# Side chain by side chain: a minibinder for a DUF4252 protein

The target is a DUF4252 domain-containing protein from Bacteroidota.

Target sequence: MKKIFITCLLLAGTVLVSYAQKDYDDLVFQFSSQPAAEHIRVGSFAMRLAEAFADQDDARFIRDIRSVSILSLERCDSNVKEAFRQQARRLSEKGLELMAEVSDEGDQLRILAEVRQDKIHRFIIINVGEEPCLIQINGSIDLSCLEELVSQNTKDI

Starting binder: MSKKEKAKAAVKIMQKRIDKNADDDSPLQINKFFFMKASLGGPGVLTKKDLKHIKKAQKALLKELKQ

All structures and binding changes here are computed predictions, not measurements.

## Helix 2 and the loop that follows it

Round 1 makes the edit P43K in a binder loop, where the proline shares a backbone hydrogen bond with target E101. The predicted verdict is an equivalent binder, so the starting design stays. The lysine keeps that bond and adds one to the backbone of target M99. These bonds do not use the side chain, which may be why the swap matters little.

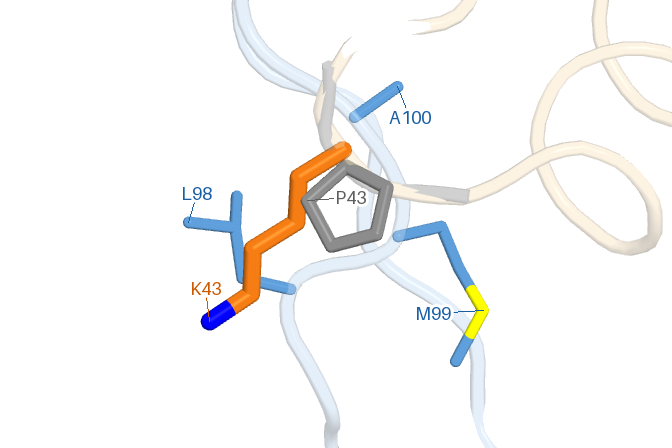
Binder edit P43K beside target L98, M99 and A100, with the old side chain in gray, the new one in orange and target residues in blue. Here and below, any dashes link polar atoms that lie close in one sampled model; the text goes by what most predictions agree on, which may be fewer bonds.

Round 2 combines A38I and L40R in helix 2 with L62G in helix 3. Binder A38 touches target M99 and I111, binder L40 meets target L146, and binder L62 rests on target E38, I40 and I70. With these edits, the complex is predicted to form less readily, and they are dropped. No reliable pose emerges. Crowding, a charge in a greasy spot or a lost side chain could each be responsible.

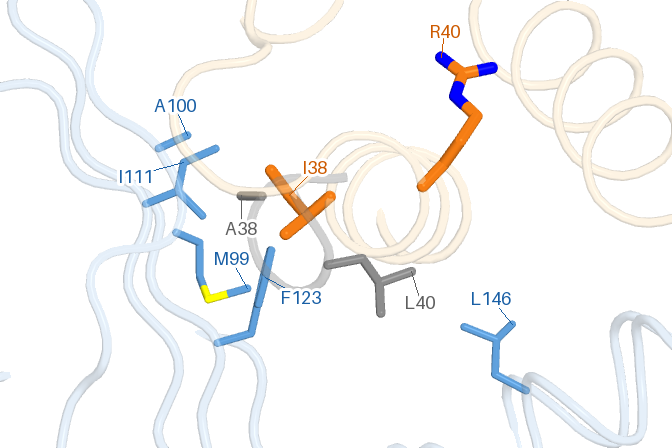
Binder edits A38I and L40R with target M99, I111, F123 and L146.

Round 3 tries K32V in helix 2, replacing a lysine that hydrogen bonds to the backbone of target F61. In the prediction, the change seems to help greatly, and this becomes the best design so far. The valine lies against F61, while binder helix 1 gains contacts: A7 with target L143, and A10 and V11 with target L146. A compact nonpolar side chain probably suits this hydrophobic patch and lets the neighboring helix settle in.

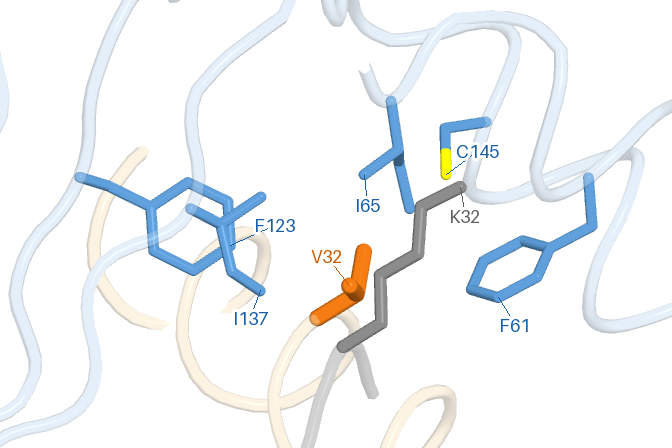
Binder edit K32V among target F61, I65, F123, I137 and C145.

## Helices 1 and 3

Round 4 makes I13E in helix 1, where the isoleucine touches target V150. The mutant is expected to bind about as well as the best design so far, and is not kept. The glutamate still reaches V150, though binder M14 loses target L149 and V150. The position may be exposed enough to tolerate a charge.

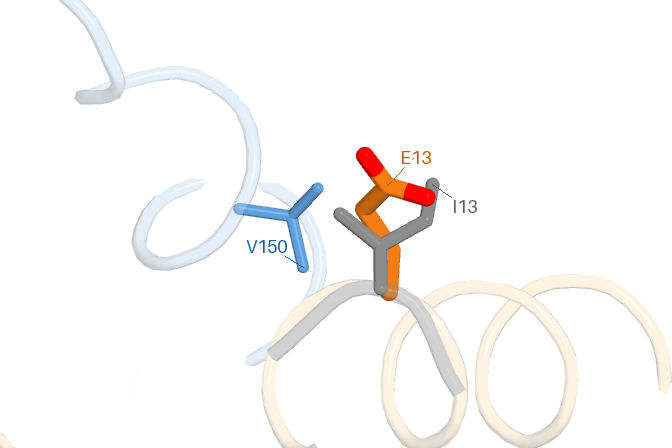
Binder edit I13E next to target V150.

Round 5 tests Q58R in helix 3, where the glutamine lies across target strand residues C133 and I135. The computed verdict is a severely impaired binder, so glutamine stays. The variant cannot be placed with confidence, leaving no contacts to read. A long, charged side chain is plausibly a poor match for this nonpolar spot.

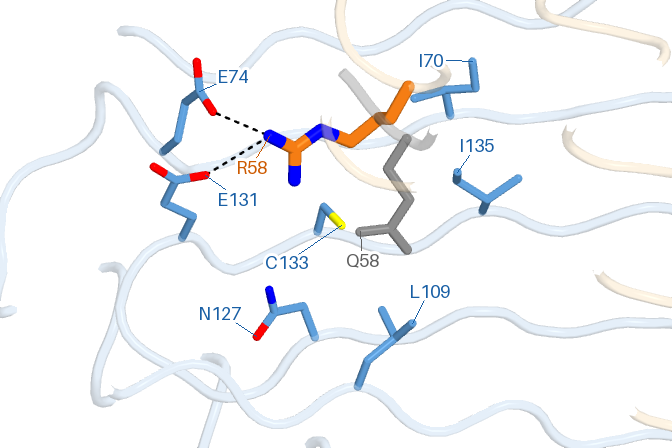
Binder edit Q58R with target L109, N127, C133 and I135.

Round 6 moves a turn along the helix to L62R. In the best design so far, this leucine touches target E38 and I70. Upon the edit, the modelled complex forms far less readily, and leucine is retained. The arginine makes salt bridges with target E38 and E74 but sits near the positive target R75 and gives up I70. The helix 1 contacts gained with V32 also vanish. The new charge pairs apparently cannot pay for repulsion and lost packing.

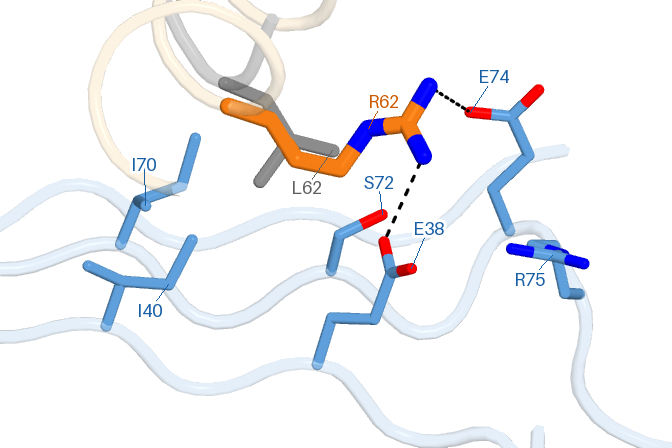
Binder edit L62R with target E38, I70, E74 and R75.

## Around the end of helix 2

Round 7 returns to the loop with P43Y, replacing the proline whose backbone bonds to target E101. The change seems to hurt predicted binding and is discarded. The tyrosine touches target L98 and E101, with hydrogen bonds to E101 and the target M99 backbone, but binder A7, A10 and V11 lose their contacts. Since lysine is tolerated here, fitting the bulky ring may be what shifts the binder at helix 1's expense.

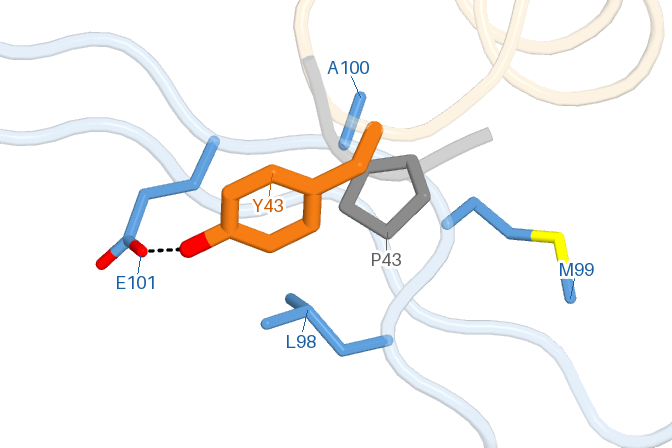
Binder edit P43Y alongside target L98, M99, A100 and E101.

Round 8 makes S39Y in helix 2, where the serine only grazes target M99 and I120. This mutant is expected to bind more avidly than the best design so far, and takes its place. The tyrosine reaches target V115, I120 and L143. Its ring likely fills hydrophobic space that serine leaves empty, outweighing the loss of the backbone bond between binder P43 and target E101.

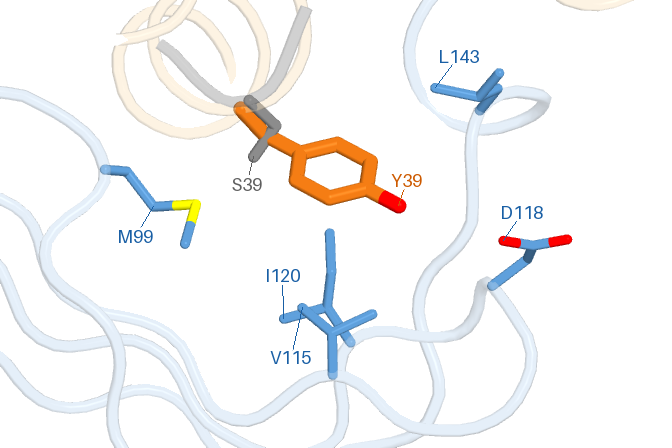
Binder edit S39Y among target M99, V115, I120 and L143.

## The middle of helix 3 and the loop before helix 2

Round 9 tries Q58M, replacing the glutamine on target C133 and I135. The predicted verdict is an impaired binder, and the variant is set aside. Methionine keeps both contacts and adds target I125, yet binder A7, V11 and M14 lose contacts with the target's helix. The local fit looks reasonable, so the cost may lie over at helix 1.

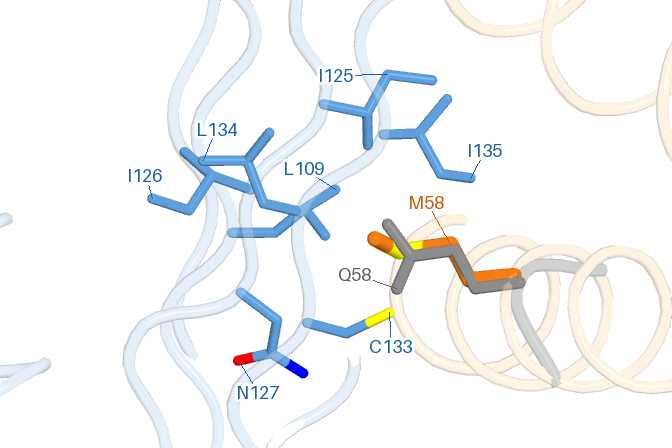
Binder edit Q58M with target L109, I125, C133 and I135.

Round 10 makes D25Y in the loop before helix 2, where the aspartate hardly reaches target N153. After the edit, the complex is predicted to form about as readily, so the best design so far stands. The tyrosine leans on target T154, while binder R17 loses its hydrogen bond to the backbone of target L149. Small gains and losses may cancel.

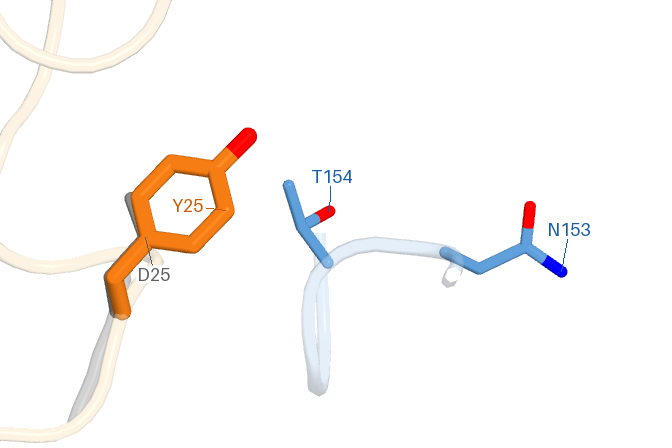
Binder edit D25Y near target N153 and T154.

Round 11 tests Q58K, again at the glutamine touching target C133 and I135. The change seems to hurt badly in the prediction and is rejected. Lysine keeps both contacts, while binder F35 moves from target A113 and I120 toward target I125. The contacts alone do not explain so large a drop, but the arginine result also suggests a penalty for burying positive charge here.

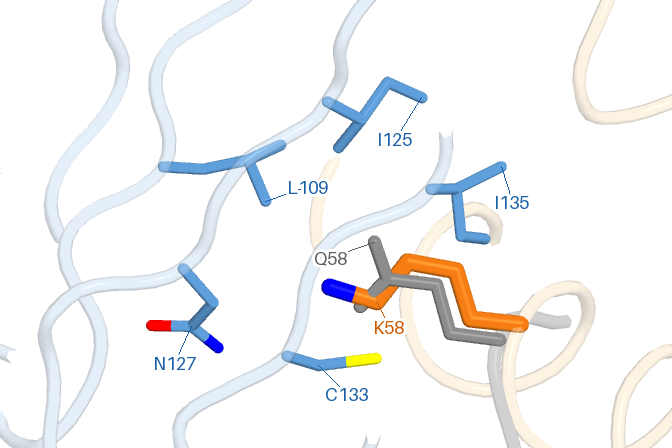
Binder edit Q58K with target I125, N127, C133 and I135.

## Across the three helices

Round 12 combines I13Y, N31G and F33L. Binder I13 touches target V150, binder N31 skims target F123, I125 and I135, and binder F33 rests on target L146. The mutant is expected to bind far less avidly than the best design so far, and is dropped. The tyrosine shifts to target N153, the glycine makes little contact, and the leucine finds no steady partner. Binder K6, A7 and A10 lose contacts too. A looser grip on the target's helix is a plausible cause, though no single edit can be blamed.

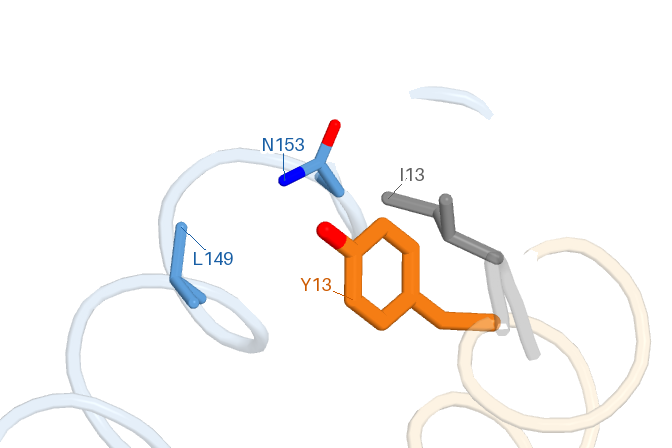
Binder edit I13Y near target L149 and N153, with the old binder laid onto the new pose.

Round 13 brings together K3F, F34V and L51R. Binder K3 and F34 only brush target L143 and I111, respectively, while binder L51 sits on target V102, S103 and D107. The computed verdict is a much poorer binder, and none of the edits is kept. There is no trustworthy pose to explain it. Losing the leucine's packing could matter, as could a disturbance of the binder's own fold.

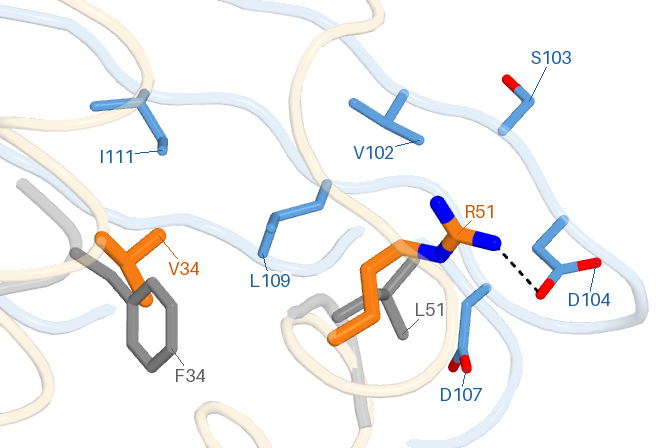
Binder edits L51R and F34V with target V102, S103, D107 and I111.

Round 14 makes P43S, L51A and L62Y. The proline now just grazes target M99 and A100, binder L51 covers target V102, S103 and D107, and binder L62 meets target E38 and I70. With these edits, the modelled complex forms far less readily, so they are discarded. The serine stays marginal, the alanine holds only target V102, and the tyrosine adds target I40. Binder K6, A7 and A10 again lose contacts. Resizing both leucines may reseat the binder, but the effects cannot be separated.

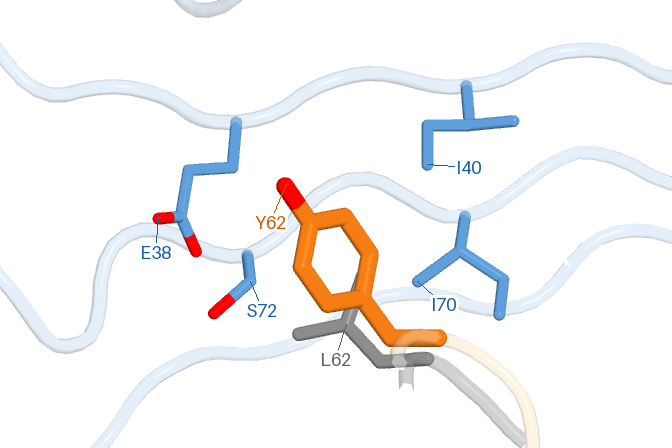
Binder edit L62Y with target E38, I40, I70 and S72.

Round 15 changes helix 3 with K48Y, L62N and L65V. Binder K48 forms a salt bridge with target D104, binder L62 touches target E38 and I70, and binder L65 lies on target I40 and V42. Together the changes seem to hurt predicted binding greatly, and are not carried forward. The tyrosine touches D104 without the charge pairing, the asparagine hydrogen bonds to E38 while still meeting I70, and the valine adds I70 to its partners. Binder K59 also loses its salt bridge with target E74. Lost charge pairs and a more polar position 62 may both contribute.

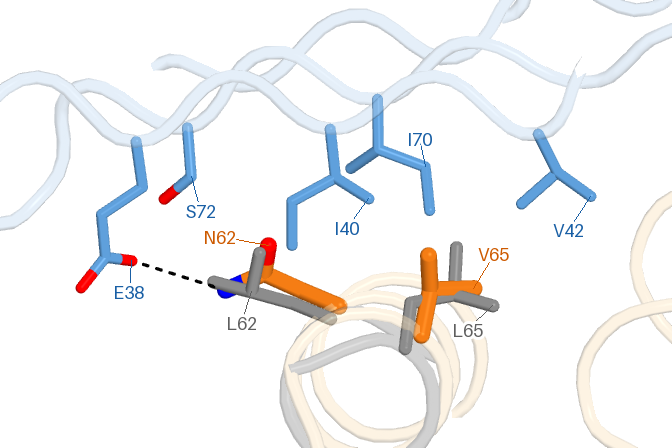
Binder edits L62N and L65V with target E38, I40, V42 and I70.

## Helix 2 and its neighbors

Round 16 combines D25Y, F35G and Q58M. Binder D25 lightly brushes target N153, binder F35 nestles against target I111, A113, I120 and F123, and binder Q58 lies on target C133 and I135. The mutant is expected to bind far more avidly than the best design so far, and all three edits are carried forward.

The tyrosine hydrogen bonds to target N153, the methionine adds target I125, and the glycine makes almost no contact. Meanwhile, binder L28 gains target I65 and I137, and binder M36 gains target F123. Removing the large ring may let helix 2 sit closer. Alone, D25Y is neutral and Q58M is harmful, but F35G is never tested by itself, so the gain belongs to the combination.

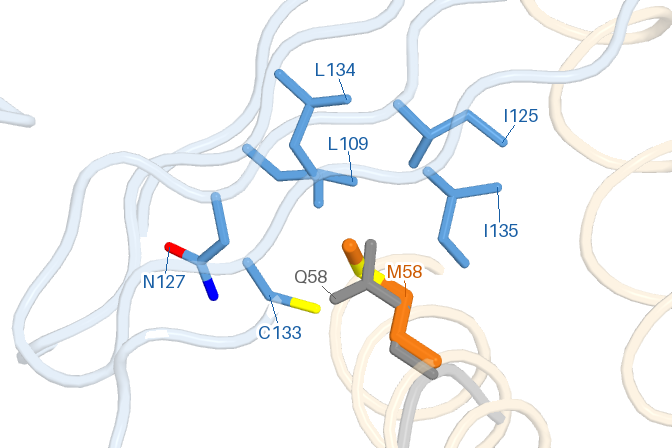
Binder edit Q58M among target L109, I125, N127, C133 and I135.

Round 17 tries M36I, replacing a methionine that spans target I120, F123, L143, C145 and L146. The predicted verdict is an equivalent binder, and methionine stays. Isoleucine retains only F123 and L146, but binder K3 gains a salt bridge with target D142 and binder Y39 a hydrogen bond to target D118. These may offset the shorter reach.

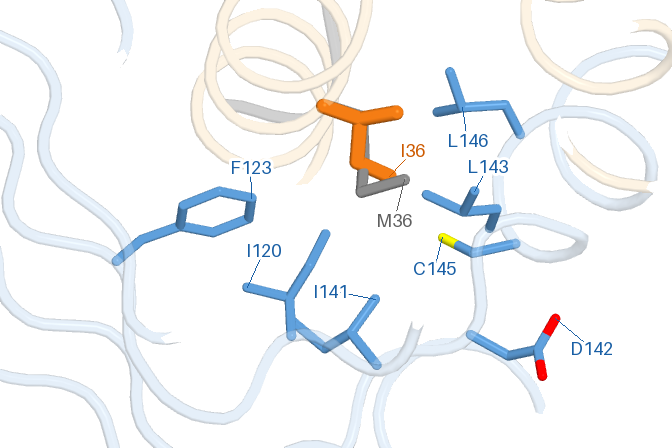
Binder edit M36I among target I120, F123, L143, C145 and L146.

Round 18 makes N31L, where the asparagine now touches target I125. Upon the edit, the complex is predicted to form about as readily, so asparagine remains. The leucine touches both target I125 and I135, and the contacts do not explain why this brings no benefit.

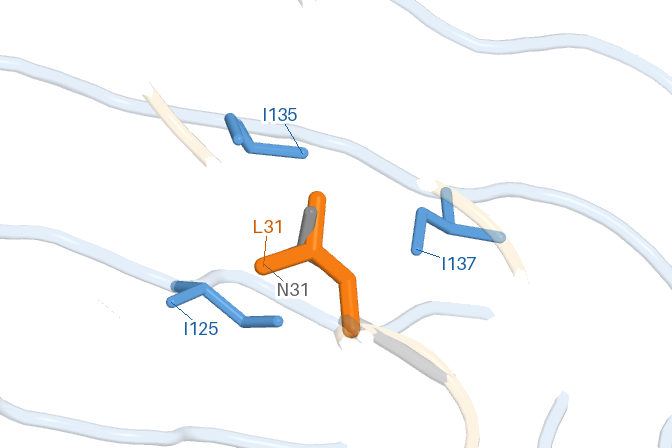
Binder edit N31L beside target I125, I135 and I137.

## The whole interface

The best design overall comes from round 16. It carries D25Y, K32V, F35G, S39Y and Q58M, and is predicted to bind far better than the start, with a confidently modelled interface.

Final binder: MSKKEKAKAAVKIMQKRIDKNADDYSPLQINVFFGMKAYLGGPGVLTKKDLKHIKKAMKALLKELKQ

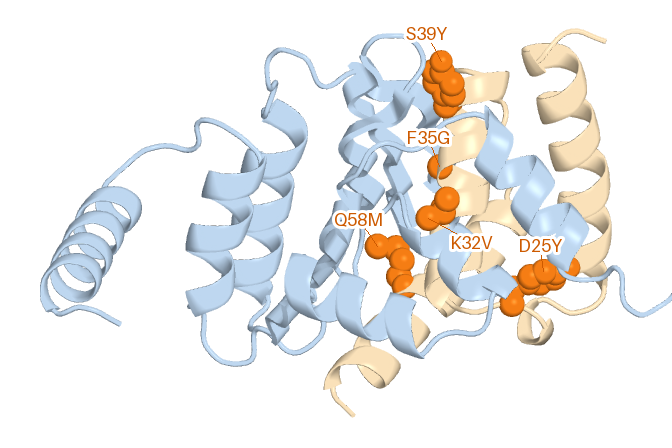
The whole final complex, with the target in pale blue, the binder in pale orange and side chains that differ from the start as orange spheres.

The predictions favor a broad hydrophobic face with side chains sized to their sites. The clearest preferences are in binder helix 2: a compact valine at 32 against target F61, and a tyrosine at 39 reaching target V115, I120 and L143. Glycine at 35 and methionine at 58 are favored as a set with tyrosine at 25. Binder position 36 accepts methionine or isoleucine, and positions 13 and 31 take either the polar or the nonpolar residue compared singly there.

On helix 1, the favored designs keep small nonpolar A7, A10 and V11 against target L143 and L146. On helix 3, they keep leucines at 51, 62 and 65 along the target's strands, with lysines at 48, 55 and 59 pairing with nearby target acids. Of these residues, only L62 is tested alone.

The predictions argue against positive charge at binder positions 58 and 62, lysine at 32 and tyrosine at 43. They also disfavor edits that win local contacts while costing helix 1 its hold on the target.